The target was the Stress-response A/B barrel domain-containing protein.

Target sequence: MKALDKKFVHVVNFYLKPGLSQEDVLRFEAGVSSLHTIDEIKIFNVGKPAITDRPVIDKSYSYCLLCVFNDITAHDIYQVHPVHLHFIETCKQYWDNVVIFDSETI

Starting minibinder sequence: HNESGLSPAEYAEHERQEARHQRTLAPLRKRLAALERRIYRLEDMMENGDGKGDPRVEREFERKMRQYKQTQRDIRAVVAKIKALRRRMAGPEI

This is the structural model for those sequences.
């Protein structure tokens, strides 16, 4: 294993407010998608609950954001990155809450 | 946006302080990325190239790792200052 290969995985499950207009949903999607421009994110994905149906699968969230960073320092930079701050400021109105899972390579 | 209870003058000062910290952070981000690339090249030299078993390559790798760790500490300090300002400005952490 390389000396700098301790990944930091950041998963955010967004719970959007009920009754958002189609326009508001599109604005949220554009906003969360803009995060891909942050250089520290090495793997980026935004998705909705998949069509899988095992009982252990939690499908209650609206959108799942996956960001993989090279380490916790890169994640710290992301947290204060102007693009991330702008996303929060402009899009926080669209969700009720989030559930976050942060993990590091064993 | 002024959800913080700060006066307009106080809010503007916090924004200026954040802008200064963001300017400090930018070269540190670039330095960390450059050190990362150099470290990967040194690791490759030690494992797969002409630098295998070369103590000069090993010393350079150790030096770059020390610089990388110091740069991480410098970044963490600046990030902490930005986070403290953002808490005063009532920003959520996502």
């Amino acid at each position: 294993m390389k000396a700098l290969d301790k990944k930091f995985v950041h998963v955010v499950n967004f719970y959007l407010k009920p009754g958002l207009s189609q326009e508001d949903v599109l604005r949220f999607e554009a906003g969360v998608s803009s995060l891909h421009t942050i250089d520290e994110i090495k793997i980026f994905n935004v998705g909705k609950p998949a069509i899988t149906d095992r009982p252990v699968i939690d499908k209650s969230y609206s959108y799942c954001l996956l960001c993989v960073f090279n380490d916790i320092t890169a994640h710290d930079i992301y947290q204060v990155h102007p693009v991330h701050l702008h996303f929060i400021e402009t899009c926080k109105q669209y969700w009720d809450n989030v559930v976050i899972f942060d993990s590091e390579t064993i | 946006h002024n959800e913080s209870g700060l006066s307009p003058a106080e809010y503007a000062e916090h924004e200026r302080q954040e802008a200064r910290h963001q300017r400090t952070l930018a070269p540190l981000r670039k330095r960390l990325a450059a050190l990362e690339r150099r470290i990967y090249r040194l690791e490759d030299m030690m494992e797969n190239g002409d630098g295998k078993g070369d103590p000069r390559v090993e010393r350079e790798f150790e030096r770059k790792m020390r610089q990388y760790k110091q740069t991480q500490r410098d970044i963490r300090a600046v990030v902490a200052k930005i986070k403290a300002l953002r808490r005063r400005m009532a920003g959520p952490e996502i």

All structures and effects on binding described here were computed predictions, and none was measured in a laboratory.

Step 1 made E36S in helix 1 and V79R in helix 2 of the starting binder, the initial reference. For this variant, the predicted strength of binding shrank sharply. E36 had rested against target L4 and hydrogen-bonded to target N70, whereas the short serine only grazed L4. R79 kept the valine's contacts with target D76 and V80 and added a salt bridge to D76. That bridge and a few gains elsewhere apparently did not offset the losses, which included the hydrogen bond from binder Q72 to target D71.

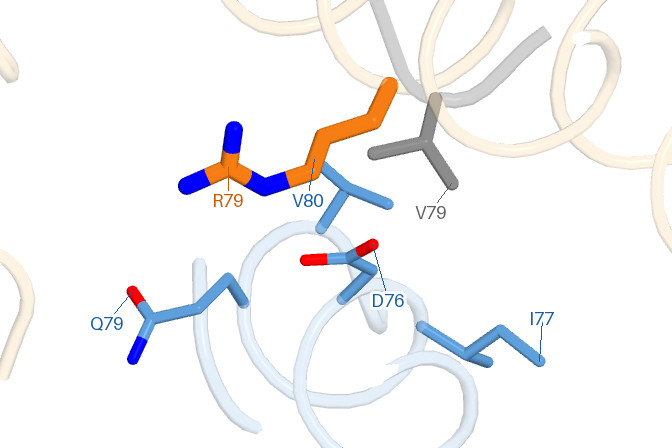
V79R, with the old side chain in gray, the new one in orange, and target D76, I77, Q79 and V80 in blue. Only one of the repeated predictions is pictured each time, with dashes for its possible hydrogen bonds; the text counts only contacts that most of the models share.

Step 2 combined Q72Y and V79K, both in helix 2. With these edits made, binding was expected to be far poorer. Q72 had hydrogen-bonded to target D71 and T73, and V79 had lain against target D76 and V80. The variant could not be placed reliably on the target, so there were no new contacts to explain the drop.

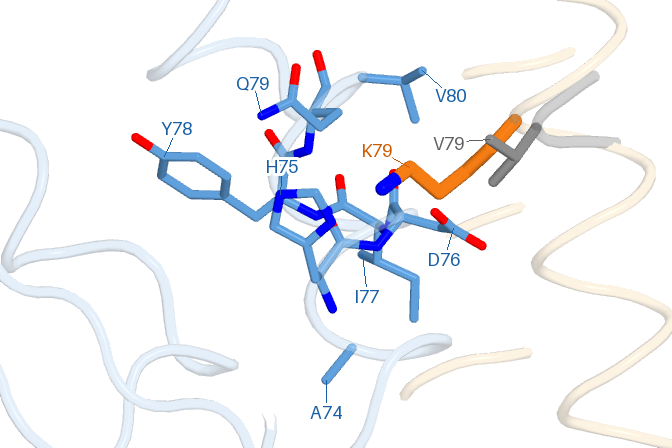
V79K, with the variant laid onto the reference pose, beside target residues A74 to V80.

Step 3 paired I75L with E93D: predicted binding went down. In helix 2, I75 had touched target T73 and I77, but leucine reached only I77. Binder Q72 also lost its hydrogen bond to T73, while binder R76 gained one. Loop position 93 had no lasting contact either way, so the altered branching at 75 seemed the likelier cause.

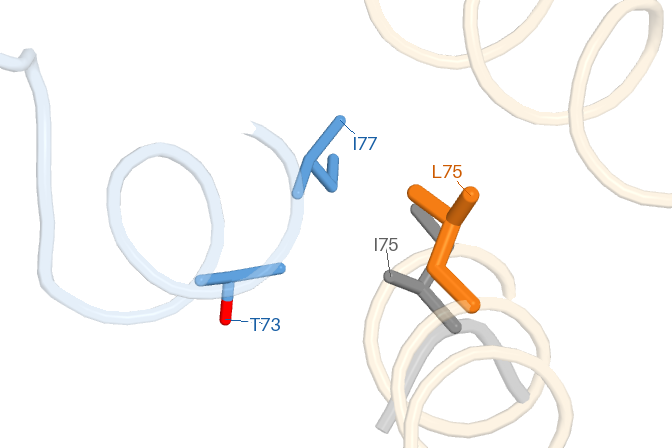
I75L beside target T73 and I77.

For the Q22D and R86W variant of step 4, the predicted strength of binding fell. Q22, in helix 1, had hydrogen-bonded to the backbone of target V80 and leaned on target P82. Aspartate, shorter and with no amide to donate a hydrogen bond, merely brushed P82. In helix 2, the bulky W86 kept little of the arginine's contact with target L85. Either loss could have mattered.

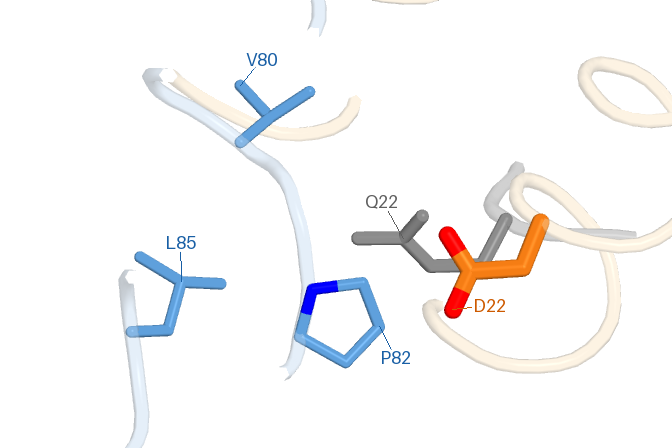
Q22D near target V80, P82 and L85.

With I94L made in step 5, binding was expected to be comparable, and the reference stood. Neither side chain at the tip of the binder's C-terminal loop held a stable contact with the target.

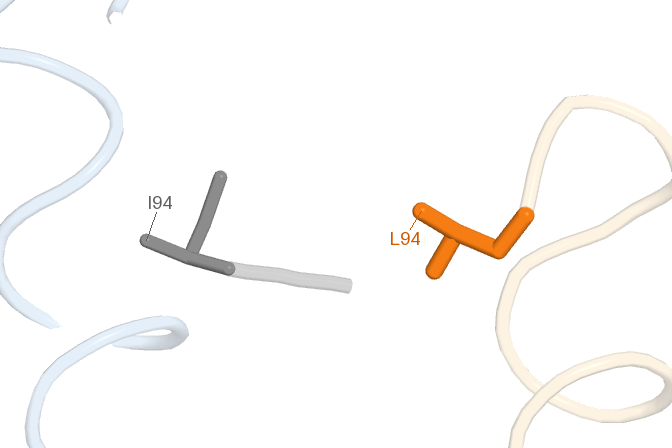
I94L, with the old binder laid onto the new pose and no target residue near enough to draw.

Step 6 brought R29N and E43Q, both in helix 1: predicted binding went down steeply. N29 still touched target I77, but the arginine's salt bridge to target E40 became a hydrogen bond. Q43 kept the glutamate's contact with target K2 and its hydrogen bond to the backbone of target A3. It also settled against A3, which binder M65 no longer touched. Removing charges that complemented E40 and K2 was a plausible cause, though the two edits were not separated.

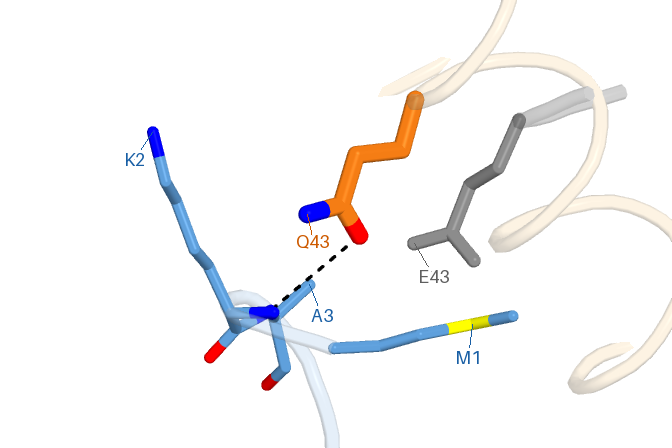
E43Q beside target M1, K2 and A3.

For the E93N variant of step 7, the predicted strength of binding persisted, and the reference was retained. This loop position had no steady partner on the target before or after, so its charge appeared to matter little.

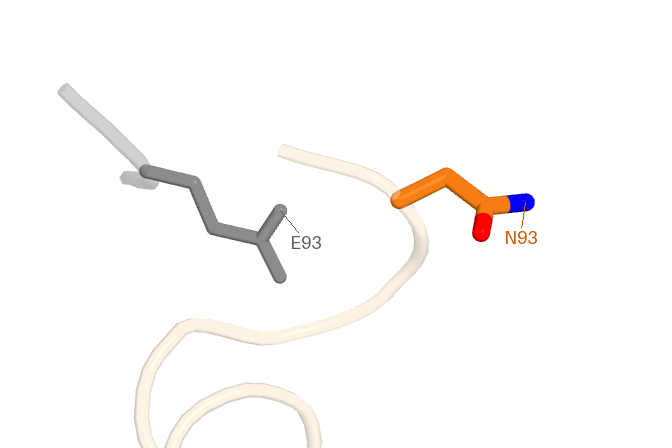
E93N, with the old binder laid onto the new pose and no target residue within drawing range.

With Y40M made in step 8, binding was expected to be similar, and the edit was not kept. The helix 1 tyrosine had lain against target L4, while methionine found no lasting contact. That interaction seemed dispensable, perhaps because several other binder residues also surrounded L4.

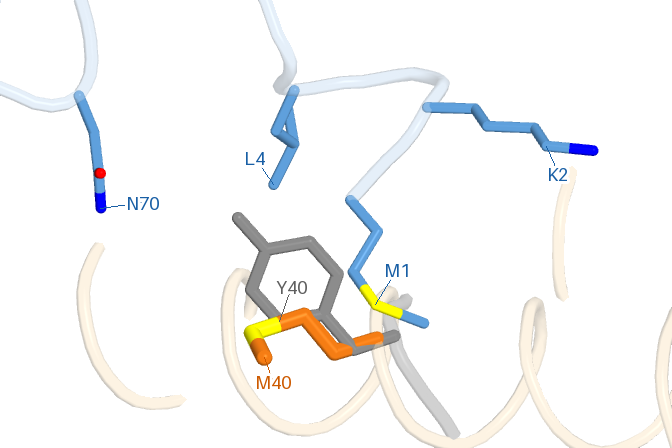
Y40M with target M1, K2, L4 and N70.

Step 9 introduced Y68F and R86L in helix 2: predicted binding went up, and the variant became the reference. F68 stayed against target L4 but, lacking the hydroxyl, gave up a hydrogen bond to target D71. L86 touched target L85 as the arginine had. Nonpolar side chains may have suited these two target leucines better, but no new contact explained the gain, and neither edit could be credited alone.

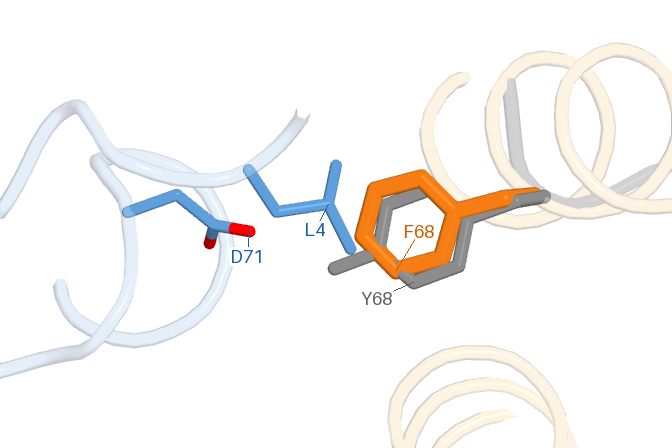
Y68F beside target L4 and D71.

For the Q72L variant of step 10, the computed strength of binding shrank. Leucine still touched target T73 but could not form the glutamine's hydrogen bonds to target D71 and T73. As a lone edit, it suggested that this polar patch needed a hydrogen-bonding partner.

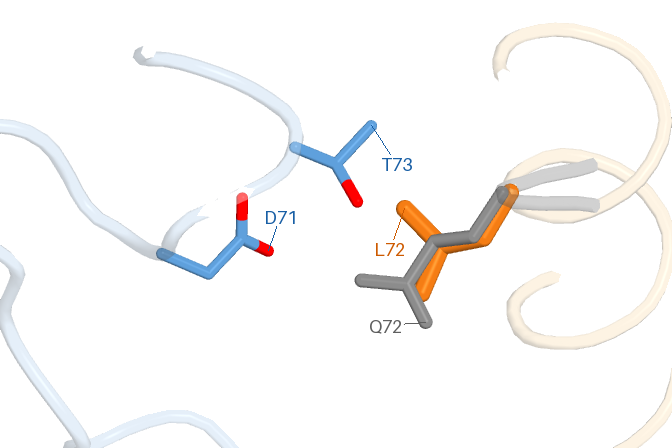
Q72L beside target D71 and T73.

With H14F and Q22N made in helix 1 in step 11, binding was expected to be poorer. Binder position 14 had no stable contact in either form. N22 lost the hydrogen bond to the backbone of target V80 and most of the contact with target P82, although binder I94 now met target F14. Asparagine retained an amide yet fell short as aspartate had, which pointed to the value of glutamine's reach.

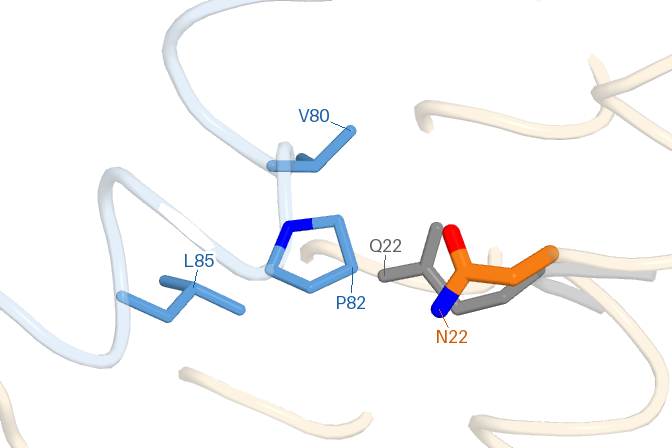
Q22N near target V80, P82 and L85.

Step 12 joined E36R with L86F: predicted binding rose, and both edits entered the reference. R36 lay against target L4 and N70, hydrogen-bonded to the L4 backbone and formed a salt bridge with target D71, while F86 kept the contact with target L85. Elsewhere, binder E3, L32 and I94 picked up target K92, T73 and F14, respectively; binder Y40 left L4, and binder Q72 lost its bond to D71. A positive charge near the acidic D71 plausibly helped, as might the larger nonpolar face at 86.

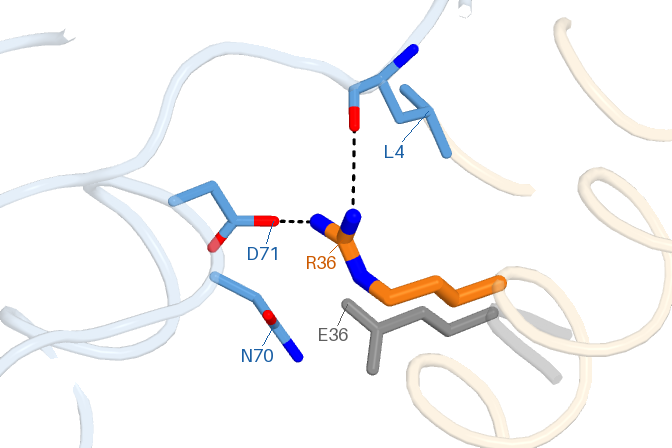
E36R with target L4, N70 and D71.

For the V79R and F86I variant of step 13, the predicted strength of binding declined. R79 again added a salt bridge to target D76, and I86 still met target L85, so the contacts did not explain the result. Every variant with a long, basic residue at 79 had fared worse, hinting that compact valine fitted better beside target V80, though each had carried a second edit.

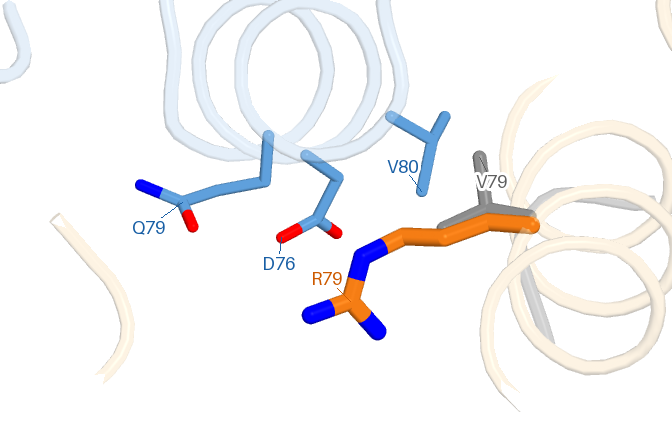
V79R beside target D76, Q79 and V80.

With Y11H and G91S made in step 14, binding was expected to be comparable, leaving the reference unchanged. Y11 in helix 1 had only skimmed target E89, as loop residue G91 had skimmed target I88 and K92. Neither replacement held a contact, and there had apparently been little to lose.

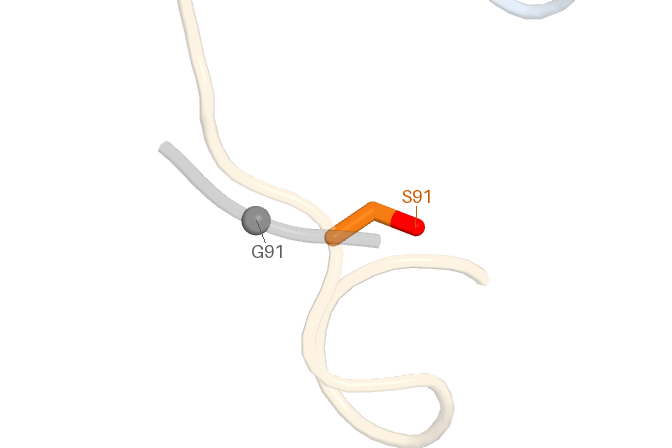
G91S, with no target residue close enough to show.

Step 15 made I82F and F86H in helix 2: modelled binding went down. F82 kept the isoleucine's contact with target V80 and also reached target L85, but H86 lost its hold on L85. The more polar histidine may have been a poor match for that leucine, though a cost from the extra bulk at 82 could not be excluded.

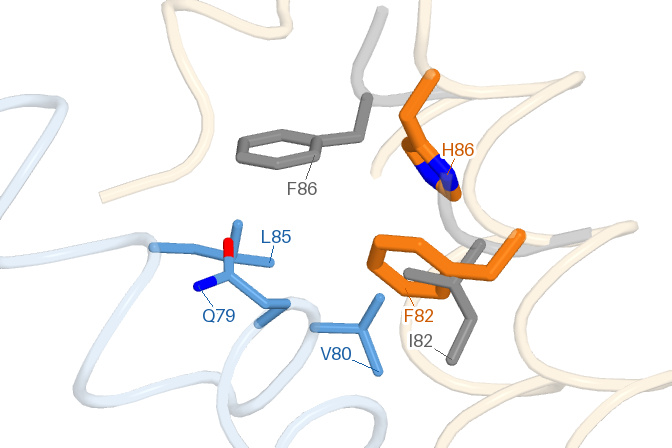
I82F and F86H with target Q79, V80 and L85.

For the G91I variant of step 16, the predicted strength of binding grew, making it the reference. Where glycine had hardly reached the target, isoleucine nestled against target L85 and I88. Binder P92 also met target K92 and binder K83 formed a salt bridge with target D76, while binder R36 lost its hydrogen bond to the target L4 backbone. The new nonpolar side chain probably helped anchor the loop on the target helix.

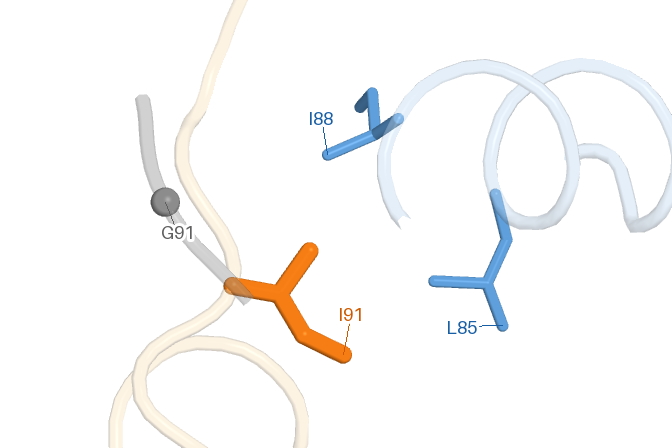
G91I beside target L85 and I88.

With I82M made in step 17, binding was expected to be much the same, and isoleucine was retained. Methionine covered target V80 in its place. Binder R36 regained its backbone hydrogen bond to target L4 while binder I91 slipped off target L85, changes that may have been minor or cancelled out.

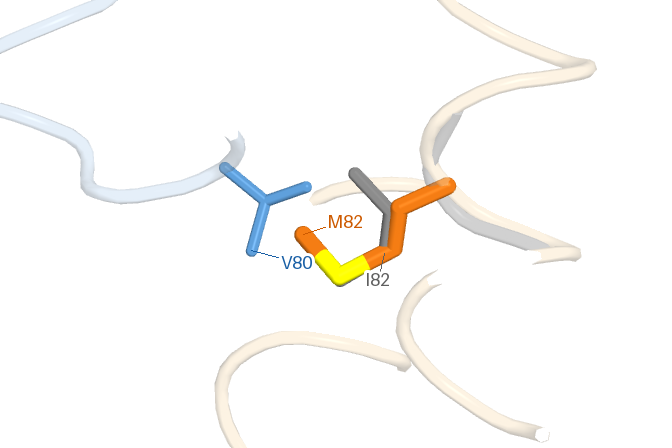
I82M beside target V80.

Step 18 was F86Y: predicted binding stayed put, as did the reference. Tyrosine preserved the ring's contacts with target V80 and L85 and added a hydrogen bond to the V80 backbone. That bond may only have repaid the cost of taking the hydroxyl out of water.

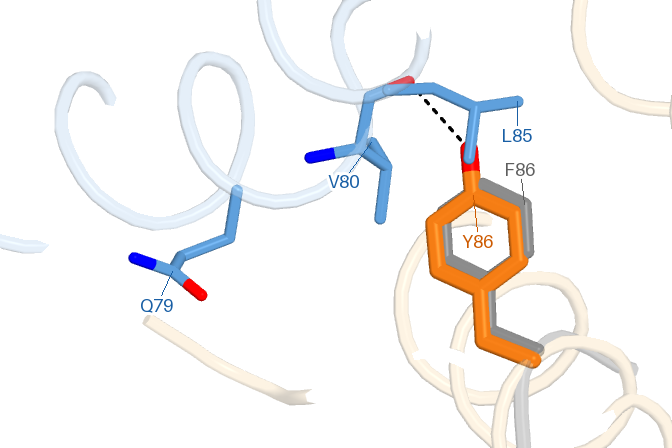
F86Y with target Q79, V80 and L85.

The best design overall was the reference from step 16, which carried E36R, Y68F, R86F (by way of leucine) and G91I. It had a confidently modelled interface and was predicted to bind far better than the start.

Final sequence: HNESGLSPAEYAEHERQEARHQRTLAPLRKRLAALRRRIYRLEDMMENGDGKGDPRVEREFERKMRQFKQTQRDIRAVVAKIKALFRRMAIPEI

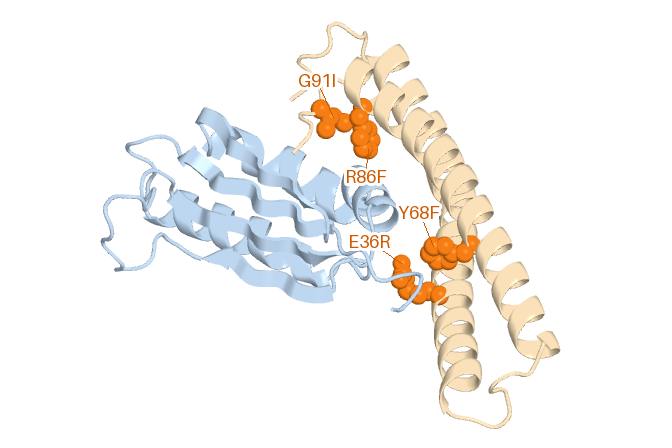
The whole final complex, with the target in pale blue, the binder in pale orange and side chains that differ from the start as orange spheres.

Taken together, the predictions favored nonpolar cover for two areas of the target. Binder I39, M65 and F68 gathered around target L4, while binder I75, V79, I82, F86 and I91 followed target I77, V80, L85 and I88, with binder P92 and I94 extending that surface. Isoleucine at 91 was the only gain traced to a single edit. Position 86 accepted phenylalanine or tyrosine, and 82 isoleucine or methionine.

Around these areas, the favored binder had glutamines at 22 and 72, hydrogen-bonding to the target V80 backbone and target T73. It also had complementary charges, with binder R29, R36, E47 and K83 facing target E40, D71, K2 and D76, respectively. The predictions disfavored leucine at binder position 72. On the weaker evidence of paired edits, they also argued against shorter residues at 22, neutralizing 29 and 43 together, serine at 36, tyrosine at 72, leucine at 75, long basic residues at 79, phenylalanine at 82, and histidine, tryptophan or isoleucine at 86.